# Substitutions in a minibinder against a DjlA N-terminal domain protein

The target is a co-chaperone DjlA N-terminal domain-containing protein from Alphaproteobacteria, possibly just one domain of it. The site is mostly helical, with aliphatic and aromatic side chains alongside charged ones.

Target sequence: MINRIKALFAAPQGVAPEADKTAHSVDELHLAAAALLVEAAHLDESYDEVERQAVAQAISHEFKLSDEECETLLQQAEAAQHEATDLYRFIRKFDSNFGHEERLRLIEMLWQVVYSDGELHPYESNLIQRIAGMLHVTDRERAEARQRVLAAS

The binder has 66 residues and meets the site with two helices joined by a loop.

Starting design: MTQEEREEKEFKKHQKKMRIILMILLTALSSAGASPSELVEFAEEFMRFTMRLFKFYILERRAAAQ

Backbone model:
């Protein structure tokens, strides 16, 4: 698992799910990479102090971070992974009791809220992306819901 | 406006949006069969999660600024 994560750093096209350079910064790339590394380590069921240090070294090397910056980023990625897992245990109730059309309508309502003041922040888009993933809403469906909200504005 | 004043205004906007999103999610979870205690637990976890996302965004933005 950790070797696949290191391959992400060796192949730049594998570290950024988005190509938009004007709405997203390198800092979002750092968070995404750290979250992927922590998530991958947890899936291996081998996440311990040795593997944590390996993740920390990979992040520090690739992003040229101080020890403190790296520790902060890693702690935030670990907390985000844990909290996403916690949210999923509740969102799983939609799996058997919430049809796909209702999920799409839910995602559309979330887009309506984040655009309510005319501004979209990168962390708001990230939140909707995570919720949509937990609801099994595709990237295309999420984008179409966003466009419907923008068109109705 | 100082950097701190801009961040506080931004935080208040974030909190308002997240509370509205929480209400939407709680309504949907209730319709999907979540119990009142599950709704309370979700609300606590959701607000903690979104707070961490906002704090991380601010920290990364500060790190990029000189």
């Amino acid at each position: 698992m950790i070797n696949r994560i290191k391959a992400l750093f060796a192949a730049p096209q594998g570290v950024a799910p988005e190509a938009d350079k004007t709405a997203h910064s390198v800092d979002e790339l750092h968070l995404a990479a750290a979250a992927l590394l922590v998530e991958a380590a947890h899936l291996d069921e081998s996440y311990d102090e040795v593997e944590r240090q390996a993740v920390a070294q990979a992040i520090s090397h690739e992003f040229k971070l101080s020890d403190e910056e790296c520790e902060t980023l890693l702690q935030q990625a670990e907390a985000a992974q844990h909290e996403a897992t916690d949210l999923y245990r509740f969102i799983r109730k939609f799996d058997s009791n919430f049809g796909h059309e209702e999920r799409l309508r839910l995602i559309e309502m979330l887009w309506q809220v984040v655009y309510s003041d005319g501004e979209l922040h990168p962390y708001e888009s990230n939140l909707i992306q995570r919720i949509a993933g937990m609801l099994h809403v595709t990237d295309r469906e999420r984008a179409e819901a966003r466009q419907r909200v923008l068109a109705a504005s | 406006m100082t950097q701190e004043e801009r961040e506080e205004k931004e935080f208040k906007k974030h909190q308002k949006k997240m509370r509205i999103i929480l209400m939407i999610l709680l309504t949907a979870l209730s319709s999907a069969g979540a119990s009142p205690s599950e709704l309370v637990e979700f609300a606590e976890e959701f607000m903690r999660f979104t707070m961490r996302l906002f704090k991380f965004y601010i920290l990364e933005r500060r790190a990029a600024a000189q």

All structures and effects on binding described here are computed predictions, not laboratory measurements. Each candidate is made from the best design so far and compared with it.

## F49L and L53M

With F49L and L53M in helix 2, the modelled interface improves. The smaller L49 keeps target L87 and R130 but releases L127, while flexible M53 keeps target L127 and adds N126. The binder shifts, bringing helix 1 against target I5, F9 and I131. Both substitutions are carried forward, their separate contributions unknown.

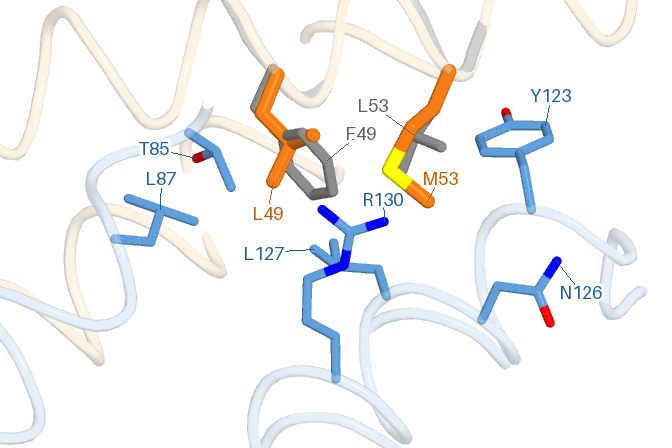
F49L and L53M near target L87, N126, L127 and R130, with old side chains gray, new ones orange and target residues blue. Here and below, any dashes link polar atoms that lie close in one sampled model; the text counts only contacts that most of the models share.

## E10L, I21M and M53Q

E10L, I21M and M53Q give a poorer predicted binder. Position 10 still only grazes target H121, and M21 adds target V114 and L127 to its packing. Q53 loses target N126. Polar glutamine may suit this patch less, or rigid isoleucine may fit position 21 better despite its shorter reach.

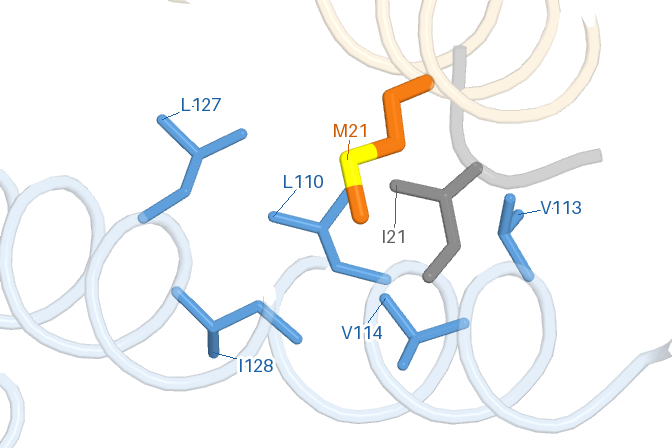
I21M among target L110, V113, V114 and L127.

## K17V, A34W and F42Y

Together, K17V, A34W and F42Y are predicted to be severely damaging, and the binder cannot be placed reliably. K17, in helix 1, forms salt bridges with target D117 and E124 and a hydrogen bond to the V114 backbone. A valine side chain can do neither. Bulk beside target F94, or a hydroxyl among L87, F90 and I91, may also contribute.

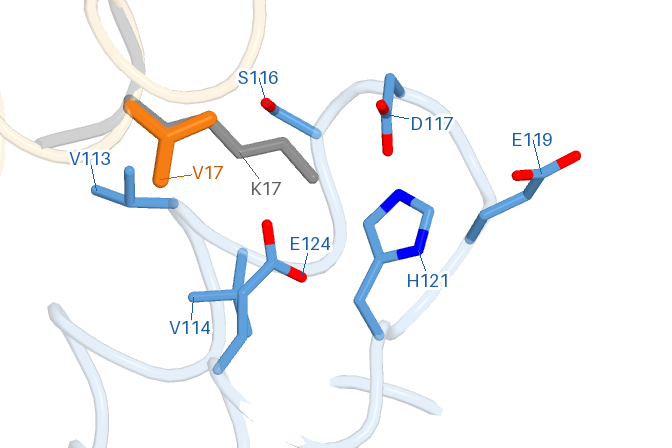
K17V on the earlier pose, beside target V114, D117 and E124.

## E10R and G33F

The candidate with E10R and G33F is a far poorer predicted binder, with no dependable placement. The original residues only brush target H121 and F94, so lost contacts explain little. The binder's loop may need glycine's backbone freedom, although the charge reversal could also matter.

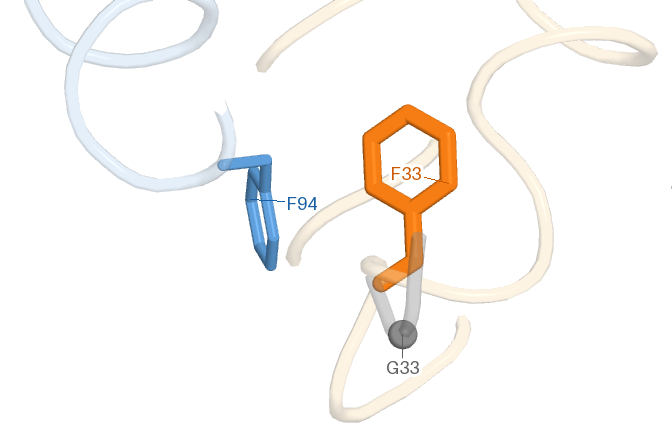
G33F on the earlier pose, next to target F94.

## A32Y, R48Y and K55S

With A32Y, R48Y and K55S, the modelled interface deteriorates sharply. Positions 48 and 55 make no lasting contact before or after. At the end of helix 1, Y32 gains a hydrogen bond to target E102 but leaves F94, and the helix loses target I5, F9 and I131. The large ring plausibly displaces a helix that alanine lets sit close.

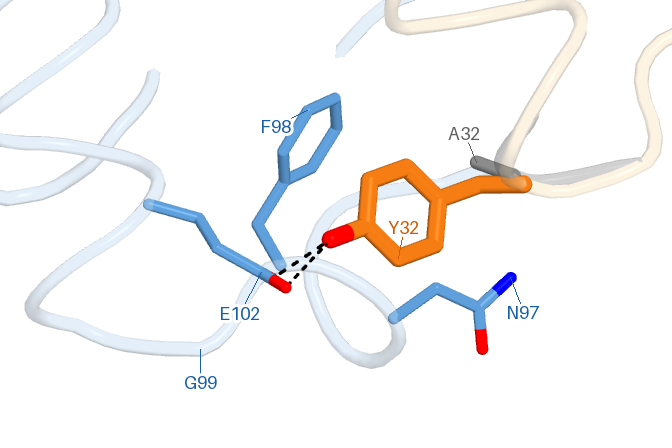
A32Y beside target N97, F98 and E102.

## M18L, E38Y and E45R

Combining M18L, E38Y and E45R is predicted to be strongly deleterious. Residue 18 moves from target L127 to Y123, and Y38 trades a salt bridge with target K93 for packing against F90 and F94. R45 pairs with target D86, but the shifted binder loses contacts with target I5, F9 and L87. The gains apparently fail to repay the losses.

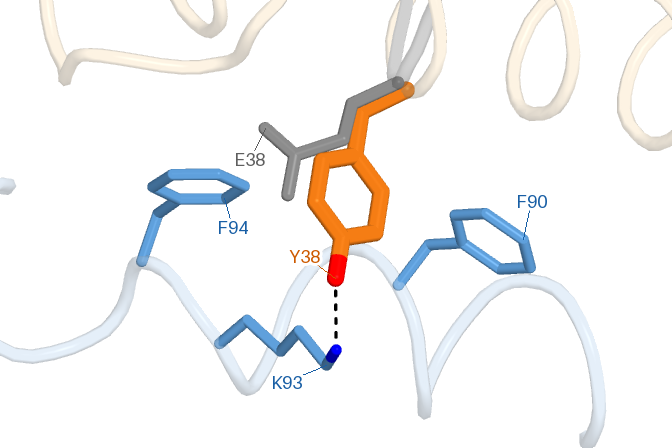
E38Y near target F90, K93 and F94.

## L25V, P36L and E41Q

L25V, P36L and E41Q make a poorer predicted binder. The shorter V25 scarcely reaches target I131, and neutral Q41 keeps target F90 but loses the salt bridge to R89. These losses may outweigh the new packing of L36 against target H30, A33, L73 and Q76.

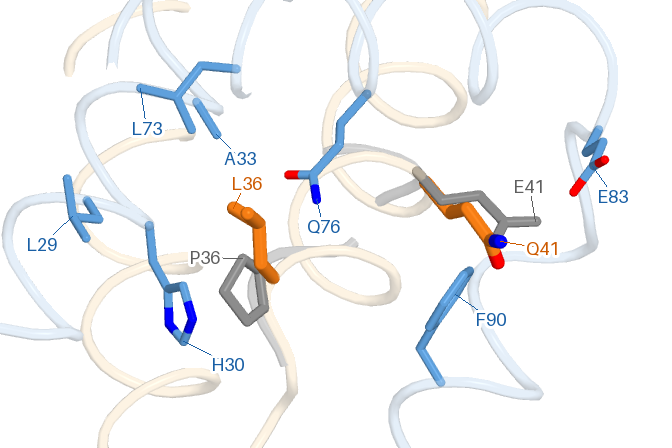
E41Q and P36L with target H30, A33, L73, Q76 and F90.

## M23V, A34Q and T50L

The set M23V, A34Q and T50L is predicted to be highly damaging, leaving no trustworthy pose. The original residues rest against target F9, F94 and L127, respectively. Valine is shorter than methionine and less suited to a helix, while the other two substitutions add bulk. Any could be responsible.

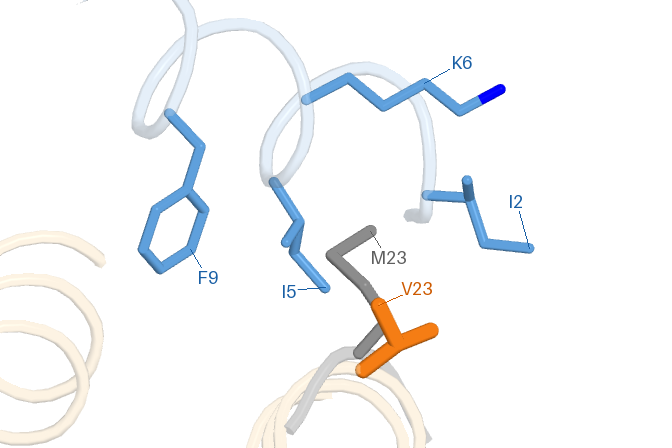
M23V on the earlier pose, near target I2, I5, K6 and F9.

## L29V, R52M and K55T

The modelled interface deteriorates greatly under L29V, R52M and K55T. V29 keeps target F94 but loses F98, M52 gives up a salt bridge with target E39, and position 55 still has no regular partner. The two new β-branched residues may also weaken the binder's helices.

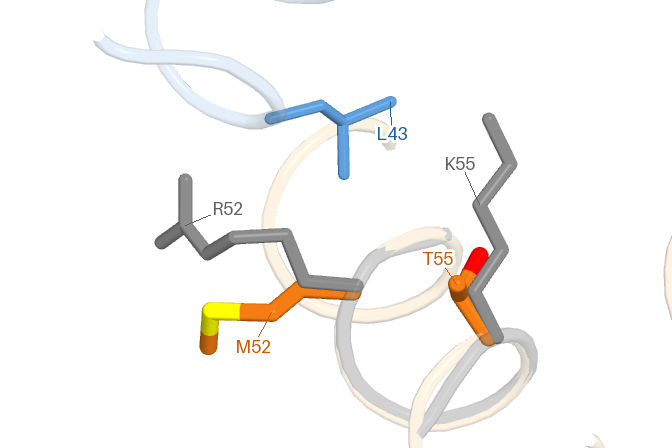
R52M and K55T with target L43.

## E10Q and L25Y

E10Q and L25Y yield a much poorer predicted binder whose position is uncertain. E10 hardly meets target H121, whereas L25 lies against target I131. Tyrosine may be too large and polar for that hydrophobic spot. Along with the valine candidate, this suggests that leucine fits well, though neither substitution is tested alone.

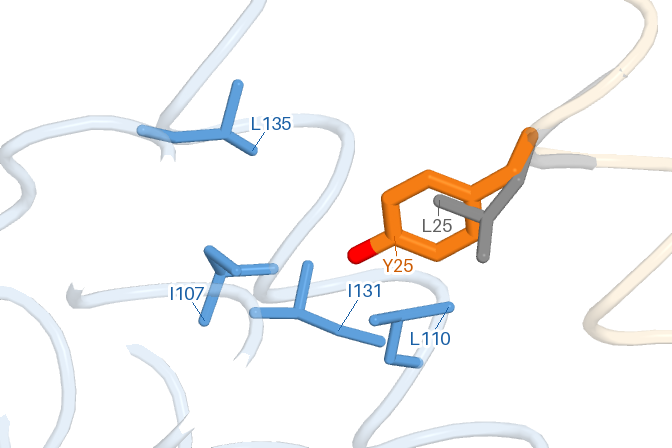
L25Y on the earlier pose, among target I107, L110, I131 and L135.

## K13R, F56E and Y57F

K13R, F56E and Y57F are together predicted to be beneficial. Where K13 only skims target D117, arginine's broad charged group forms salt bridges with D117 and E119. Lacking the hydroxyl, F57 extends its packing from target Y123 to H121 and P122. Position 56 has no stable contact either way. The pose also shifts, so credit cannot be divided, and all three substitutions join the best design so far.

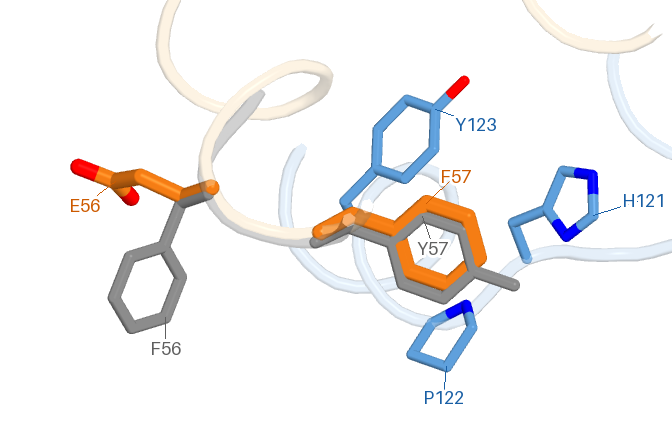
Y57F and F56E with target H121, P122 and Y123.

## L49F, M53L and F57Y

Restoring starting residues through L49F, M53L and F57Y is predicted to be strongly deleterious. F49 packs more fully against target L87, L127 and R130, yet L53 loses target N126 and L127, and Y57 loses target H121 and P122. Since R13 and E56 remain, the result supports L49, M53 and F57 as a group.

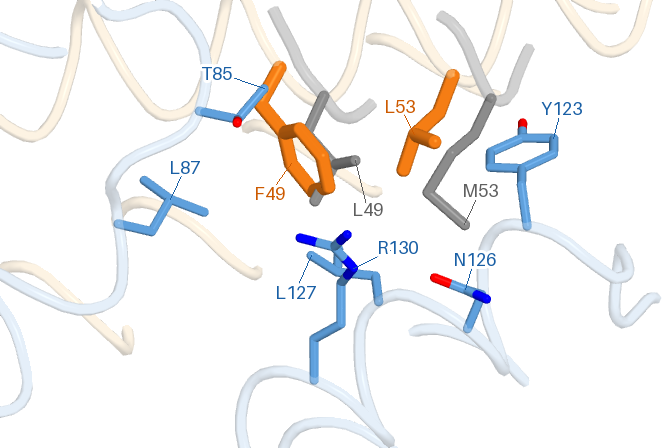
L49F and M53L near target L87, Y123, N126, L127 and R130.

## I24L and F42W

With I24L and F42W, the modelled interface deteriorates. L24 keeps the same target partners, I5, M109 and L110. W42 gains a hydrogen bond to the backbone of target L87 but loses I91, which suggests that the smaller phenylalanine ring fits this patch better.

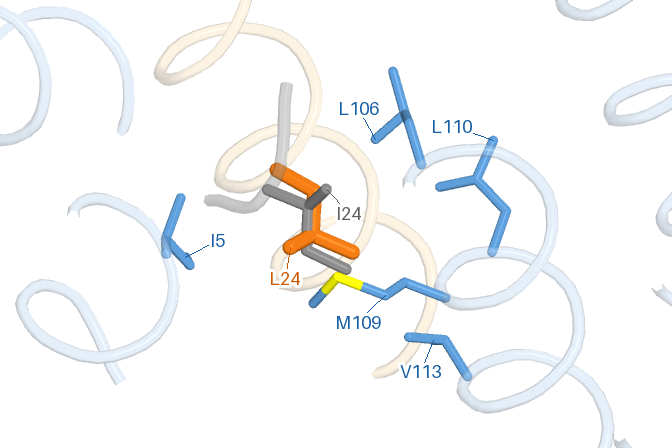
I24L among target I5, M109 and L110.

## V40A, E41S and F46L

Trimming helix 2 with V40A, E41S and F46L produces a poorer predicted binder. A40 loses target L37, S41 cannot form the salt bridge to target R89, and residue 46 moves from target L127 to L87. Both candidates that replace E41 fare worse, hinting that its charge matters.

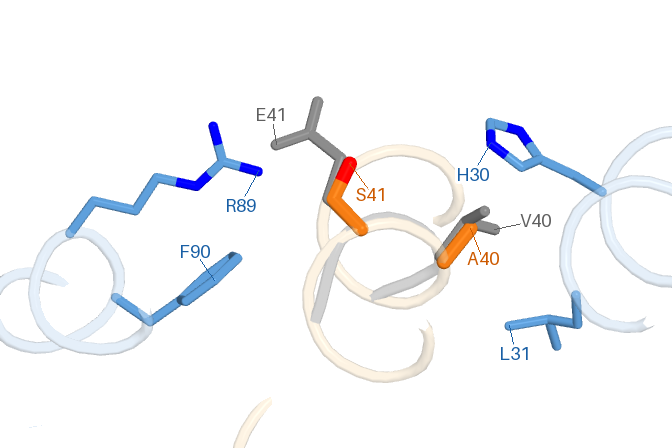
E41S and V40A with target H30, L31, R89 and F90.

## R19Y, L49Y and T50M

R19Y, L49Y and T50M are jointly predicted to be very damaging. Y19 meets target L37, Y49 presses against target L87 and R130, and M50 retains target L127. However, the binder moves, separating its A32 from target K93 and its M53 from target L127. The added bulk may disturb the wider fit.

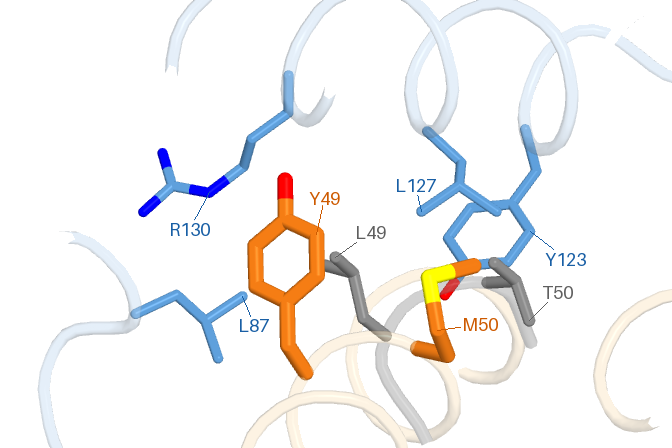
L49Y and T50M near target L87, Y123, L127 and R130.

## I24W, T27W and T50M

I24W, T27W and T50M give a far poorer predicted binder, and no reliable complex emerges. I24 nestles among target I5, M109 and L110, and T27 lies against target I5 and K6. Tryptophans on neighboring helical turns probably overfill this space, though T50M may share the blame.

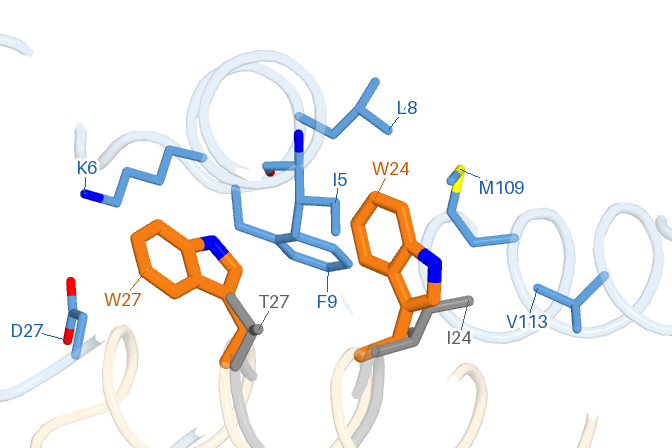
I24W and T27W near target I5, K6, F9 and M109.

## The resulting design

The best design overall carries K13R, F49L, L53M, F56E and Y57F. It is a far better predicted binder than the starting design, and its interface is modelled with confidence.

Final sequence: MTQEEREEKEFKRHQKKMRIILMILLTALSSAGASPSELVEFAEEFMRLTMRMFKEFILERRAAAQ

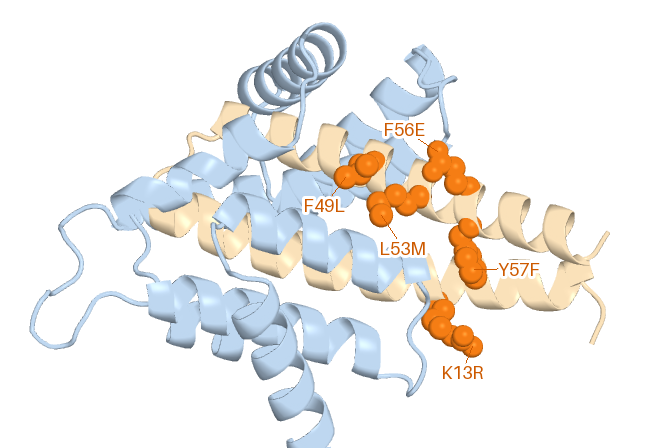
The final complex, with the target pale blue, the binder pale orange and side chains that differ from the start as orange spheres.

## What this target wants from a binder

Because substitutions come in groups, preferences at single positions are inferences. On binder helix 1, the predictions favor long, positive R13 and K17 facing target D117, E119 and E124. They also favor medium aliphatic side chains at 21, 24, 25 and 29, and a small residue at 32, along the hydrophobic surface that includes target F94, L106, L110 and V113.

On helix 2, they favor acidic E38 and E41 opposite target K93 and R89, with F42 against target L87, F90 and I91. Farther along, they favor modest size at 49 and 50, and nonpolar F46, M53 and F57 covering the target stretch from H121 to L127.

The predictions disfavor removing salt bridges, shortening well-packed hydrophobic side chains, and placing large aromatics at binder positions 24, 25, 27 and 32 or in the loop. They reward the fit of both helices together, and a new local contact is often not enough.